Fitting a nanobody to a helical surface of mixed polarity

A surface that mixes exposed hydrophobic side chains with charged ones asks two things of a binder: cover the oily patches, and leave the neighboring charges with a partner or with water. The target here, a core-binding (CB) domain-containing protein from Hyphomicrobiaceae, presents such a surface across its helices and loops, and the binder is a nanobody. All structures are models, and every effect on binding is a computed estimate that no experiment has tested.

Target sequence: MRKFNAENERVKRGYIDFLRHADGKSEATIDKCAAALNRFEESTGFKPFKNFYIEQAKRFKLKLERSRNPNSGEPLSVATRGATRRLVKVFFKWLAFRPGCRSKIHPADAEYFNLTAKDKAVAHAL

Starting nanobody: QVQLVETGGGLVQPGGSLRLSCTASGFTGGISFATWYRQAPGKQRELVAVIESREGLTNYTDSVRGRFTISRDNTKNMVYLQMNSLKPEDTAVYYCNVDFDDSWGQGTQVTVSS

The predicted pose of the binder on its target:
């Protein structure tokens, strides 16, 4: 199983640079973004971000519902799961602008990270 | 808490134009992204247009490309959507959203009918 993807690491560096310089986001916010992206990568087996497809978002949402804090063993809070999902969504909106990704990812593809009625029904059954 | 207020909607004939405005307040720091969404009755909210703050790059859903233009005024934390050549299928409530925020305003109704 892959533990990292070198192309993904370069993409994440570019995104963090964008957040730091364009937006002035705090280091705490940047750390949360990095953690969220790592969770997404784990859910795909560290596949390249640029090859994103909608089933990856669906699987990620499901895995988040089952996720636990690695230190405490407690389920992630509703707030933490929501924030994590939104941080990944915004990253994919940014990625869709990148030159190597514009023909492969549309900003609207990031909307597959939103919870649907079906997603909420599945989460309830788990 | 970010507060979003959308204005500029209304009734218009096919082929007409409208300019929507979004004011974001209660926001700390800069805006990385601004997005316009729309939701027609019985449908899911869909992304219409997005603008990123650093270079002003834009993108659009295919159905509005060439007809709609998103822009922003960095000095006023305002976002605009210029809608030209409006069609009945553009009828929806339009919402704006910024960055990582999960808040929604009341939206502004756009109705395009003969």
């Amino acid at each position: 199983m892959r533990k990292f993807n070198a192309e993904n690491e370069r993409v994440k560096r570019g995104y963090i640079d964008f957040l730091r310089h364009a937006d002035g986001k705090s280091e705490a916010t940047i750390d949360k973004c990095a953690a969220a992206l790592n969770r997404f990568e784990e859910s795909t087996g560290f596949k390249p971000f640029k090859n994103f497809y909608i089933e990856q978002a669906k699987r990620f949402k499901l895995k988040l519902e089952r996720s636990r804090n690695p230190n405490s063993g407690e389920p992630l809070s509703v707030a933490t799961r929501g924030a994590t999902r939104r941080l990944v969504k915004v990253f994919f909106k940014w990625l869709a602008f990148r030159p190597g990704c514009r023909s492969k990812i549309h900003p609207a593809d990031a909307e597959y990270f939103n919870l649907t009625a079906k997603d909420k029904a599945v989460a309830h059954a788990l | 808490q970010v507060q979003l207020v959308e204005t500029g909607g209304g009734l218009v004939q096919p082929g007409g134009s409208l300019r929507l405005s979004c004011t974001a307040s209660g926001f700390t720091g800069g805006i990385s992204f601004a997005t316009w969404y729309r939701q027609a009755p019985g449908k899911q909210r869909e992304l219409v247009a997005v603008i990123e703050s650093r270079e002003g790059l834009t993108n659009y859903t295919d159905s509005v490309r060439g007809r709609f233009t998103i822009s922003r005024d960095n000095t006023k934390n305002m976002v605009y959507l210029q809608m030209n050549s409006l069609k009945p299928e553009d009828t929806a409530v339009y919402y704006c959203n910024v960055d990582f925020d999960d808040s929604w305003g009341q939206g502004t109704q756009v109705t395009v009918s003969s």

Residues are numbered sequentially along each chain, not by an antibody scheme. Each design makes swaps in the nanobody and is compared with the parent, the best sequence so far.

The first design is G30K, in CDR1, where the glycine makes backbone hydrogen bonds with target D23 and K25. The swap is predicted to be tolerated, without benefit, and the parent stays. The lysine only grazes D23 and those bonds disappear, though new contacts elsewhere may compensate.

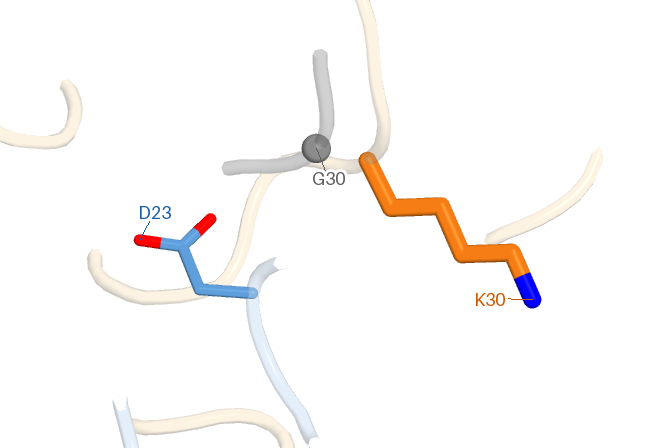
G30K beside target D23, with the old side chain gray, the new one orange and target residues blue, as in all close-ups. Throughout, dashed lines are the polar contacts of just the one model drawn; the discussion ignores those that don't recur across predictions.

S32T changes a CDR1 serine that rests against target F18 and hydrogen bonds to target D23. Predicted binding is essentially unchanged, so the swap is not kept. Threonine retains only the F18 contact, suggesting that the bonds to D23 are dispensable.

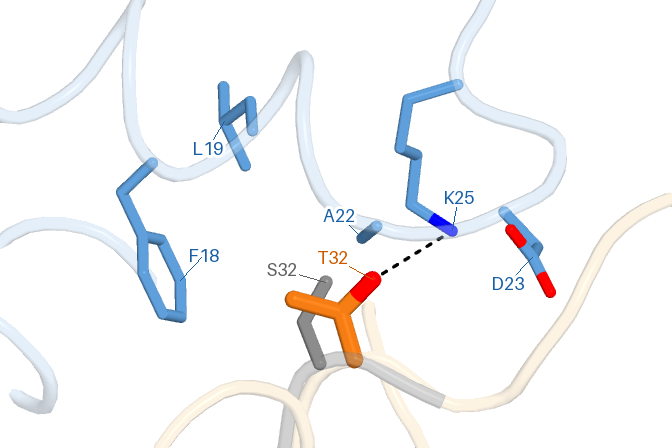
S32T with target F18, L19, A22, D23 and K25.

S32Q and F33Y alter that serine and its neighbor, a phenylalanine lying against target F18, V90, K93, W94 and F97. The pair is predicted to be severely damaging, and no reliable binding arrangement emerges. A tyrosine hydroxyl may be costly in this largely hydrophobic patch, but the glutamine could also be responsible.

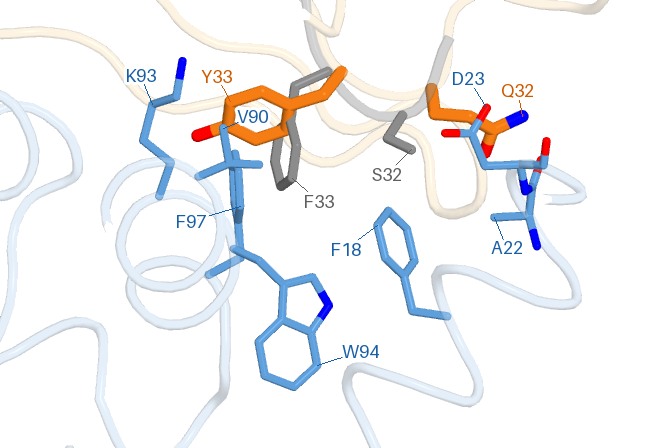
S32Q and F33Y overlaid on the parent's pose, with target F18, D23, V90, K93, W94 and F97.

S32M is paired with D99E in CDR3. The serine bonds to target D23, while the aspartate forms a salt bridge with target K25 but sits near the like charge of D23. This design is predicted to strengthen binding and becomes the parent. M32 spreads over target F18, L19, A22 and K25, and E99 touches target V90. Added nonpolar contact or reduced repulsion could each contribute.

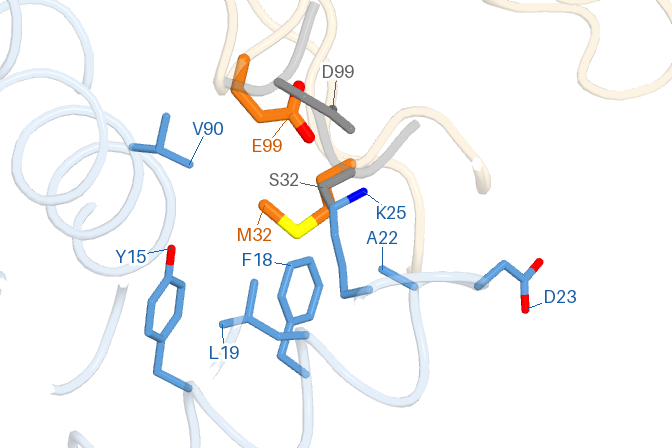
S32M and D99E with target F18, L19, A22, D23, K25 and V90.

F33V and E52V come next. F33 now contacts target V90, K93, W94 and F97, while E52, in CDR2, just brushes target F18 and F97. The combination is superior by the score, and both swaps carry forward. V33 touches target F18, V90 and K93, and V52 settles against F18, W94 and F97. Two small nonpolar groups plausibly share this patch better than a ring and a hard-to-bury carboxylate.

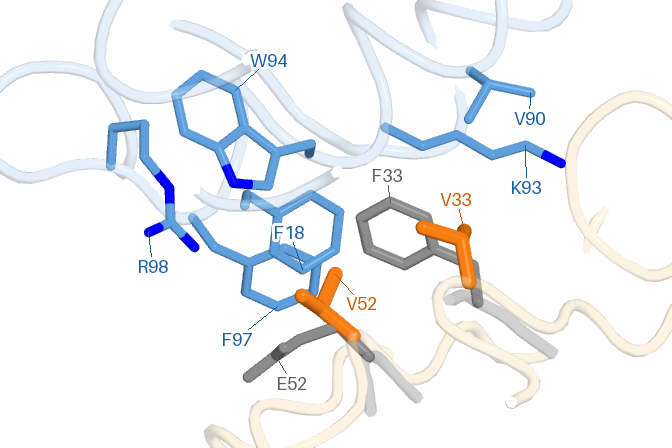
F33V and E52V with target F18, V90, K93, W94 and F97.

D101E lengthens a CDR3 acid that has only marginal contact with target R86. It is predicted to be advantageous and joins the parent. The glutamate is just as peripheral, and although framework L47 regains contact with target P107, the contacts offer no clear explanation.

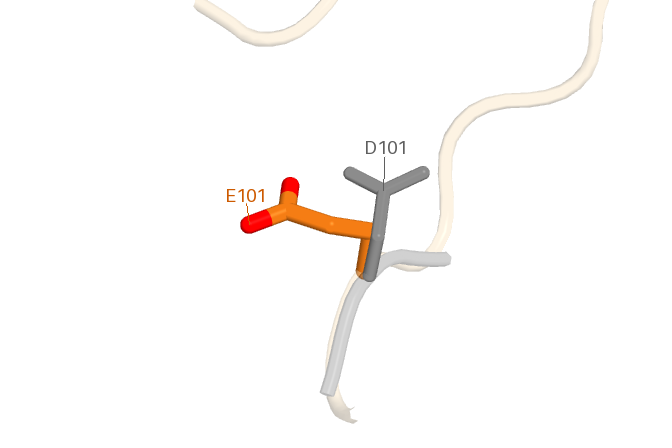
D101E, with no target residue near enough to be drawn.

R54I and F100M replace a CDR2 arginine leaning on target H21 and a CDR3 phenylalanine nestled among target T29, C33, L87 and V90. Together they are predicted to weaken binding and are dropped. I54 touches target A22 instead, M100 misses T29, and binder G30 loses its backbone bond to target D23. Methionine may fill the pocket less well than a ring, though the lost arginine could matter as much.

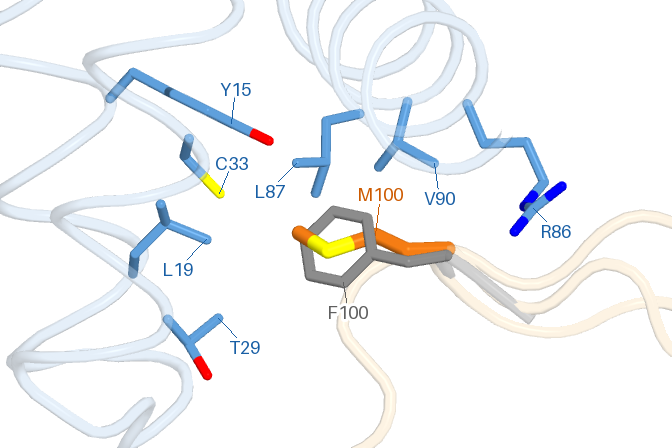
F100M with target T29, C33, R86, L87 and V90.

L57P and E99H change a CDR2 leucine resting on target F97 and the glutamate, which in this parent pairs with target K25. The design is far inferior by the score, with no dependable model of the complex. Proline may distort the backbone, and a mostly neutral histidine would give up the salt bridge.

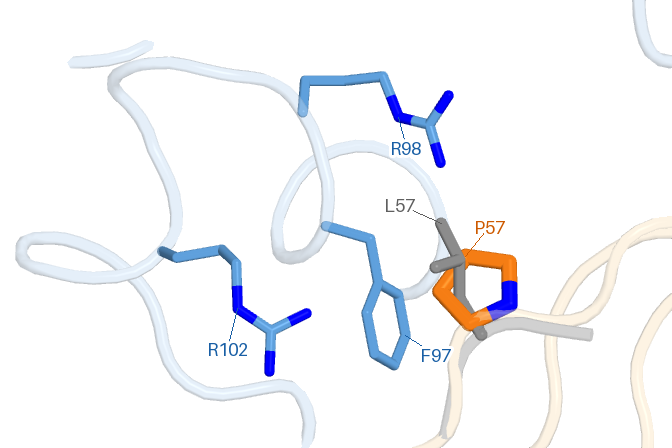
L57P overlaid on the parent's pose, with target F97, R98 and R102.

F27W and F100Y enlarge two aromatics, one in CDR1 that skims target K25 and the one in the pocket by target C33. Predicted binding weakens sharply, and the parent stands. W27 finds no stable contact, while Y100 keeps target L87 and V90 but loses T29 and C33. The hydroxyl may suit the pocket poorly, although its effect cannot be separated from that of W27.

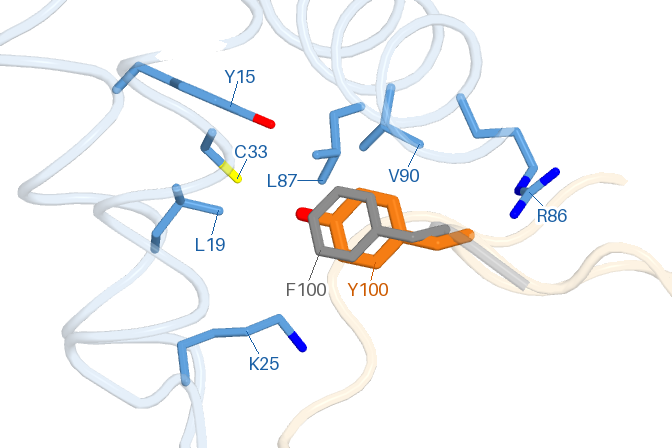
F100Y with target Y15, L19, K25, C33, R86, L87 and V90.

G30R revisits the glycine whose backbone bonds to that of target D23. The swap is predicted to be damaging and is discarded. Arginine only skirts target H21, A22 and D23, the backbone bond goes, and binder residues 32, 52 and 54 shed packing contacts. As with lysine, the positive charge finds no salt bridge, and here the loop shift seems to go uncompensated.

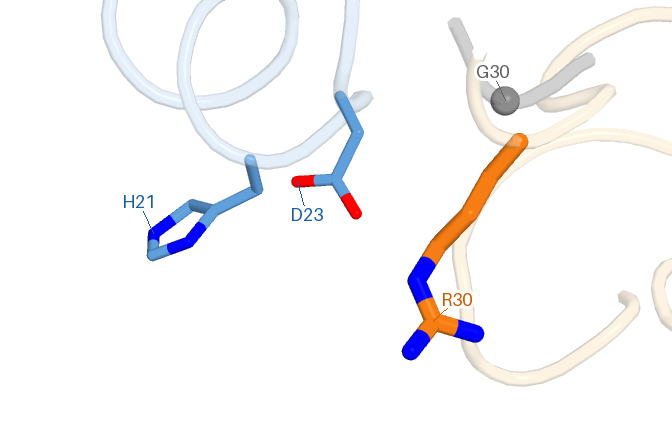
G30R with target H21 and D23.

S53M changes a CDR2 serine with no lasting target contact, while E99D restores the original acid opposite target K25. The pair is predicted to strengthen binding and becomes the parent. M53 makes no lasting contact either, and D99 keeps the salt bridge. The contacts leave the gain unexplained, though evidently the longer acid is not required.

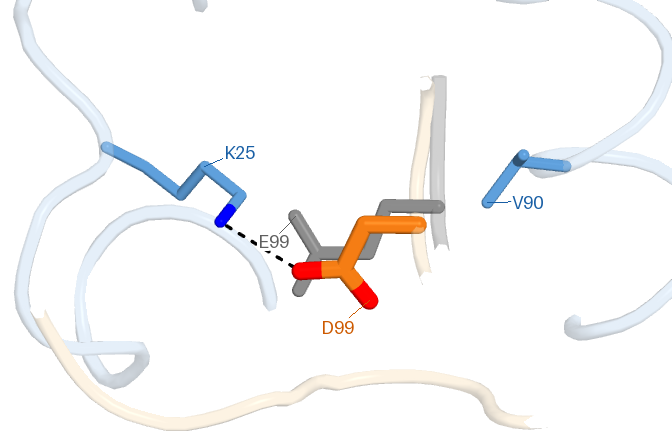
E99D with target K25 and V90.

L57K and F100W replace the leucine on target F97 and the ring touching target K25, T29, C33, L87 and V90. The design is level with the parent by the score and is not adopted. W100 extends to target L19 and R86, while K57 still lies on F97 but approaches the like charge of target R98. Better packing may offset repulsion, or both swaps may be neutral.

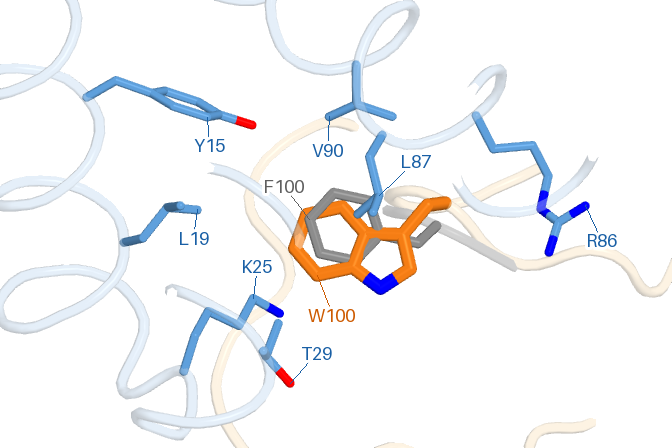
F100W with target L19, K25, T29, R86, L87 and V90.

M32E and R54S change the methionine covering target F18, L19, A22 and K25, and the arginine, which now packs against target F18 and H21 and hydrogen bonds to their backbones. They are predicted to weaken binding greatly, and no credible pose remains. Glutamate would bring charge to a nonpolar patch near target D23, and serine is probably too short to replace the arginine's bonds.

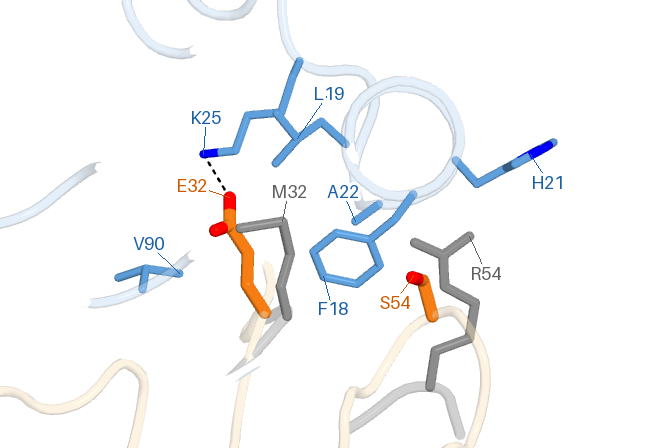
M32E and R54S with target F18, L19, H21, A22 and K25.

E55F and F100W alter a CDR2 glutamate that forms a salt bridge with target R98 and, again, the pocket phenylalanine. The result is far inferior by the score, and the complex cannot be modeled with confidence. Since W100 was accommodated alongside K57, suspicion falls on position 55, through the lost charge pair or the added ring.

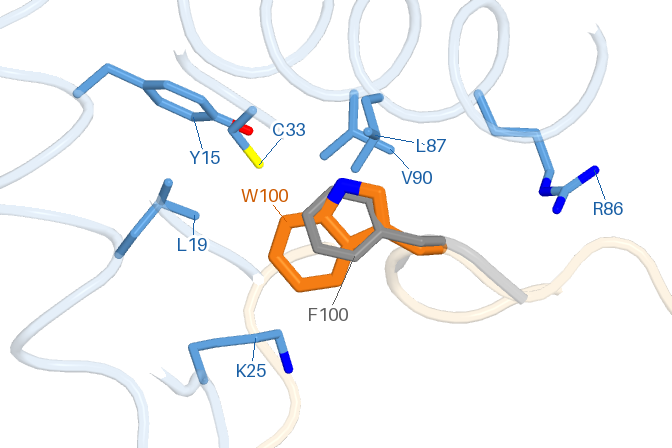
F100W overlaid on the parent's pose, with target L19, K25, C33, R86, L87 and V90.

M32S takes the methionine off target F18, L19, A22 and K25 and restores the starting residue. It is predicted to be tolerated but no better, so M32 stays. Serine touches F18 and hydrogen bonds to target D23 and K25. Polar bonds apparently substitute for packing here, which cautions against crediting methionine alone for the earlier gain.

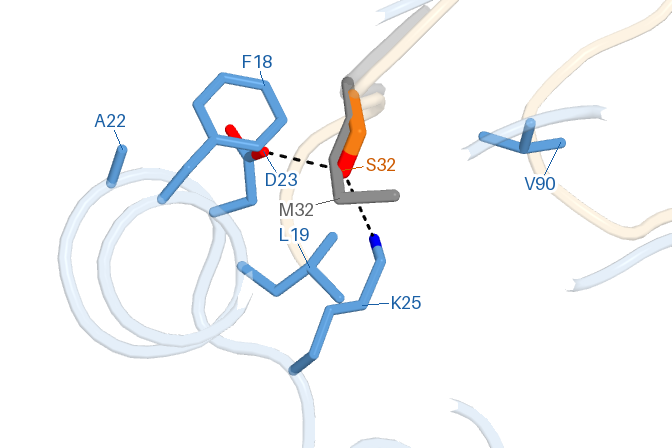
M32S with target F18, L19, A22, D23 and K25.

R54L and E55Y replace the arginine bonded to the target backbone at F18 and H21 and the glutamate paired with target R98. This design is predicted to weaken binding and is set aside. L54 preserves the packing without the hydrogen bonds, and Y55 has no persistent partner. Nonpolar contact seems a poor exchange for these polar links, though their separate shares are unknown.

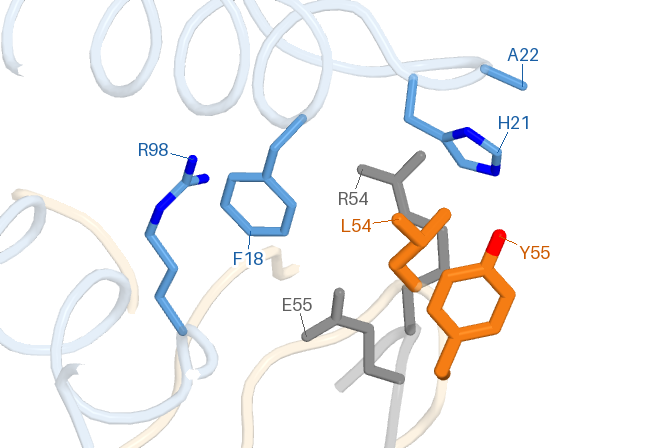
R54L and E55Y with target F18, H21, A22 and R98.

N59D and D102Q change a CDR2 asparagine lying against target F97, H106 and P107, and a CDR3 aspartate in a salt bridge with target R86. The swaps are predicted to be highly damaging, leaving no convincing pose. One may bury a charge against nonpolar rings, while the other removes a charge that had a partner.

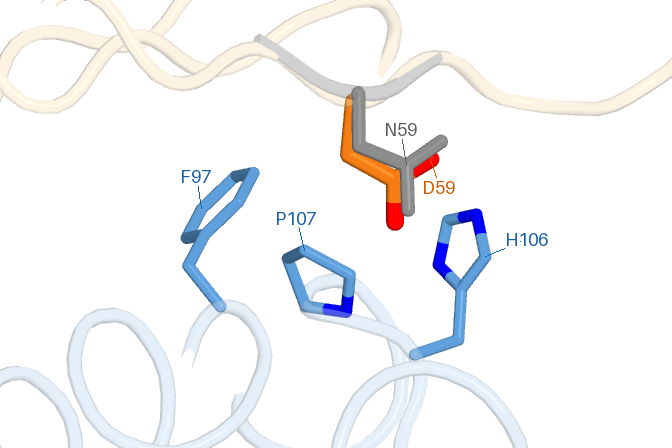
N59D overlaid on the parent's pose, with target F97, H106 and P107.

N59Y and F100L alter the same asparagine and the ring in the target C33 pocket. By the score, this design is far inferior and is rejected. Y59 trades target H106 for A108, framework Y60 loses its backbone bond to H106, and L100 retains only target L87 and V90. Crowding at one end of the interface and underfilling at the other are both plausible causes.

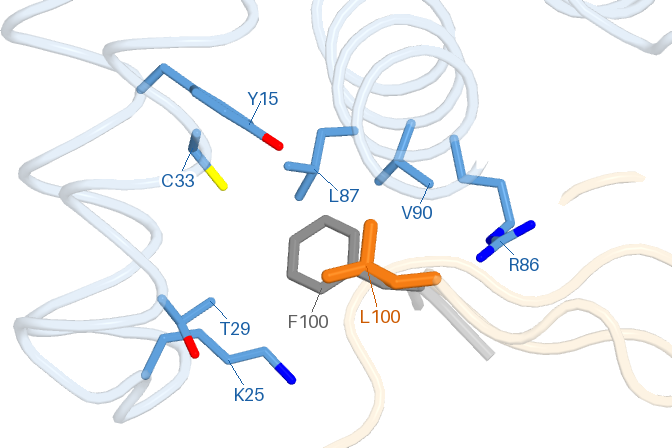
F100L with target K25, T29, C33, R86, L87 and V90.

The best design overall is the parent formed by S53M and E99D. It differs from the start by S32M, F33V, E52V, S53M and D101E, has a confidently modeled interface, and is predicted to bind much more strongly.

Final nanobody: QVQLVETGGGLVQPGGSLRLSCTASGFTGGIMVATWYRQAPGKQRELVAVIVMREGLTNYTDSVRGRFTISRDNTKNMVYLQMNSLKPEDTAVYYCNVDFEDSWGQGTQVTVSS

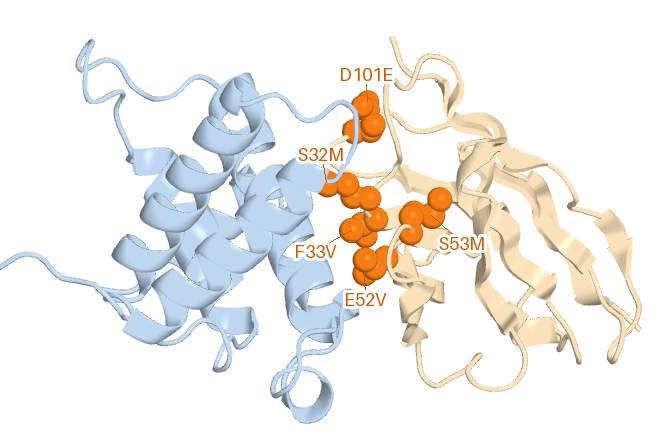
The final complex, with the target pale blue, the nanobody pale orange and the side chains that differ from the start as orange spheres.

For this target, the predictions favor compact nonpolar side chains at binder positions 33 and 52, over the patch around target F18, V90 and F97. They favor phenylalanine at 100, in the pocket by target C33 and L87, with tryptophan a possible alternative. Position 32 accepts methionine or a small hydroxyl side chain, and glycine at 30 keeps a backbone bond to target D23. The modeled framework contributes too, with Y37 bonding to target K93 and E111, and Y60 to H106.

Around the hydrophobic center, the predictions favor keeping binder acids at 55, 99 and 102 opposite target R98, K25 and R86, arginine at 54 for the target backbone, and asparagine at 59. They also favor E101 and, less certainly, M53, for reasons the contacts do not reveal. They discourage arginine at 30, proline at 57, new charges at 32 or 59, nonaromatic side chains at 100, and giving up salt bridges. Most of these warnings come from paired swaps, so they are firmer for the combinations than for any single residue.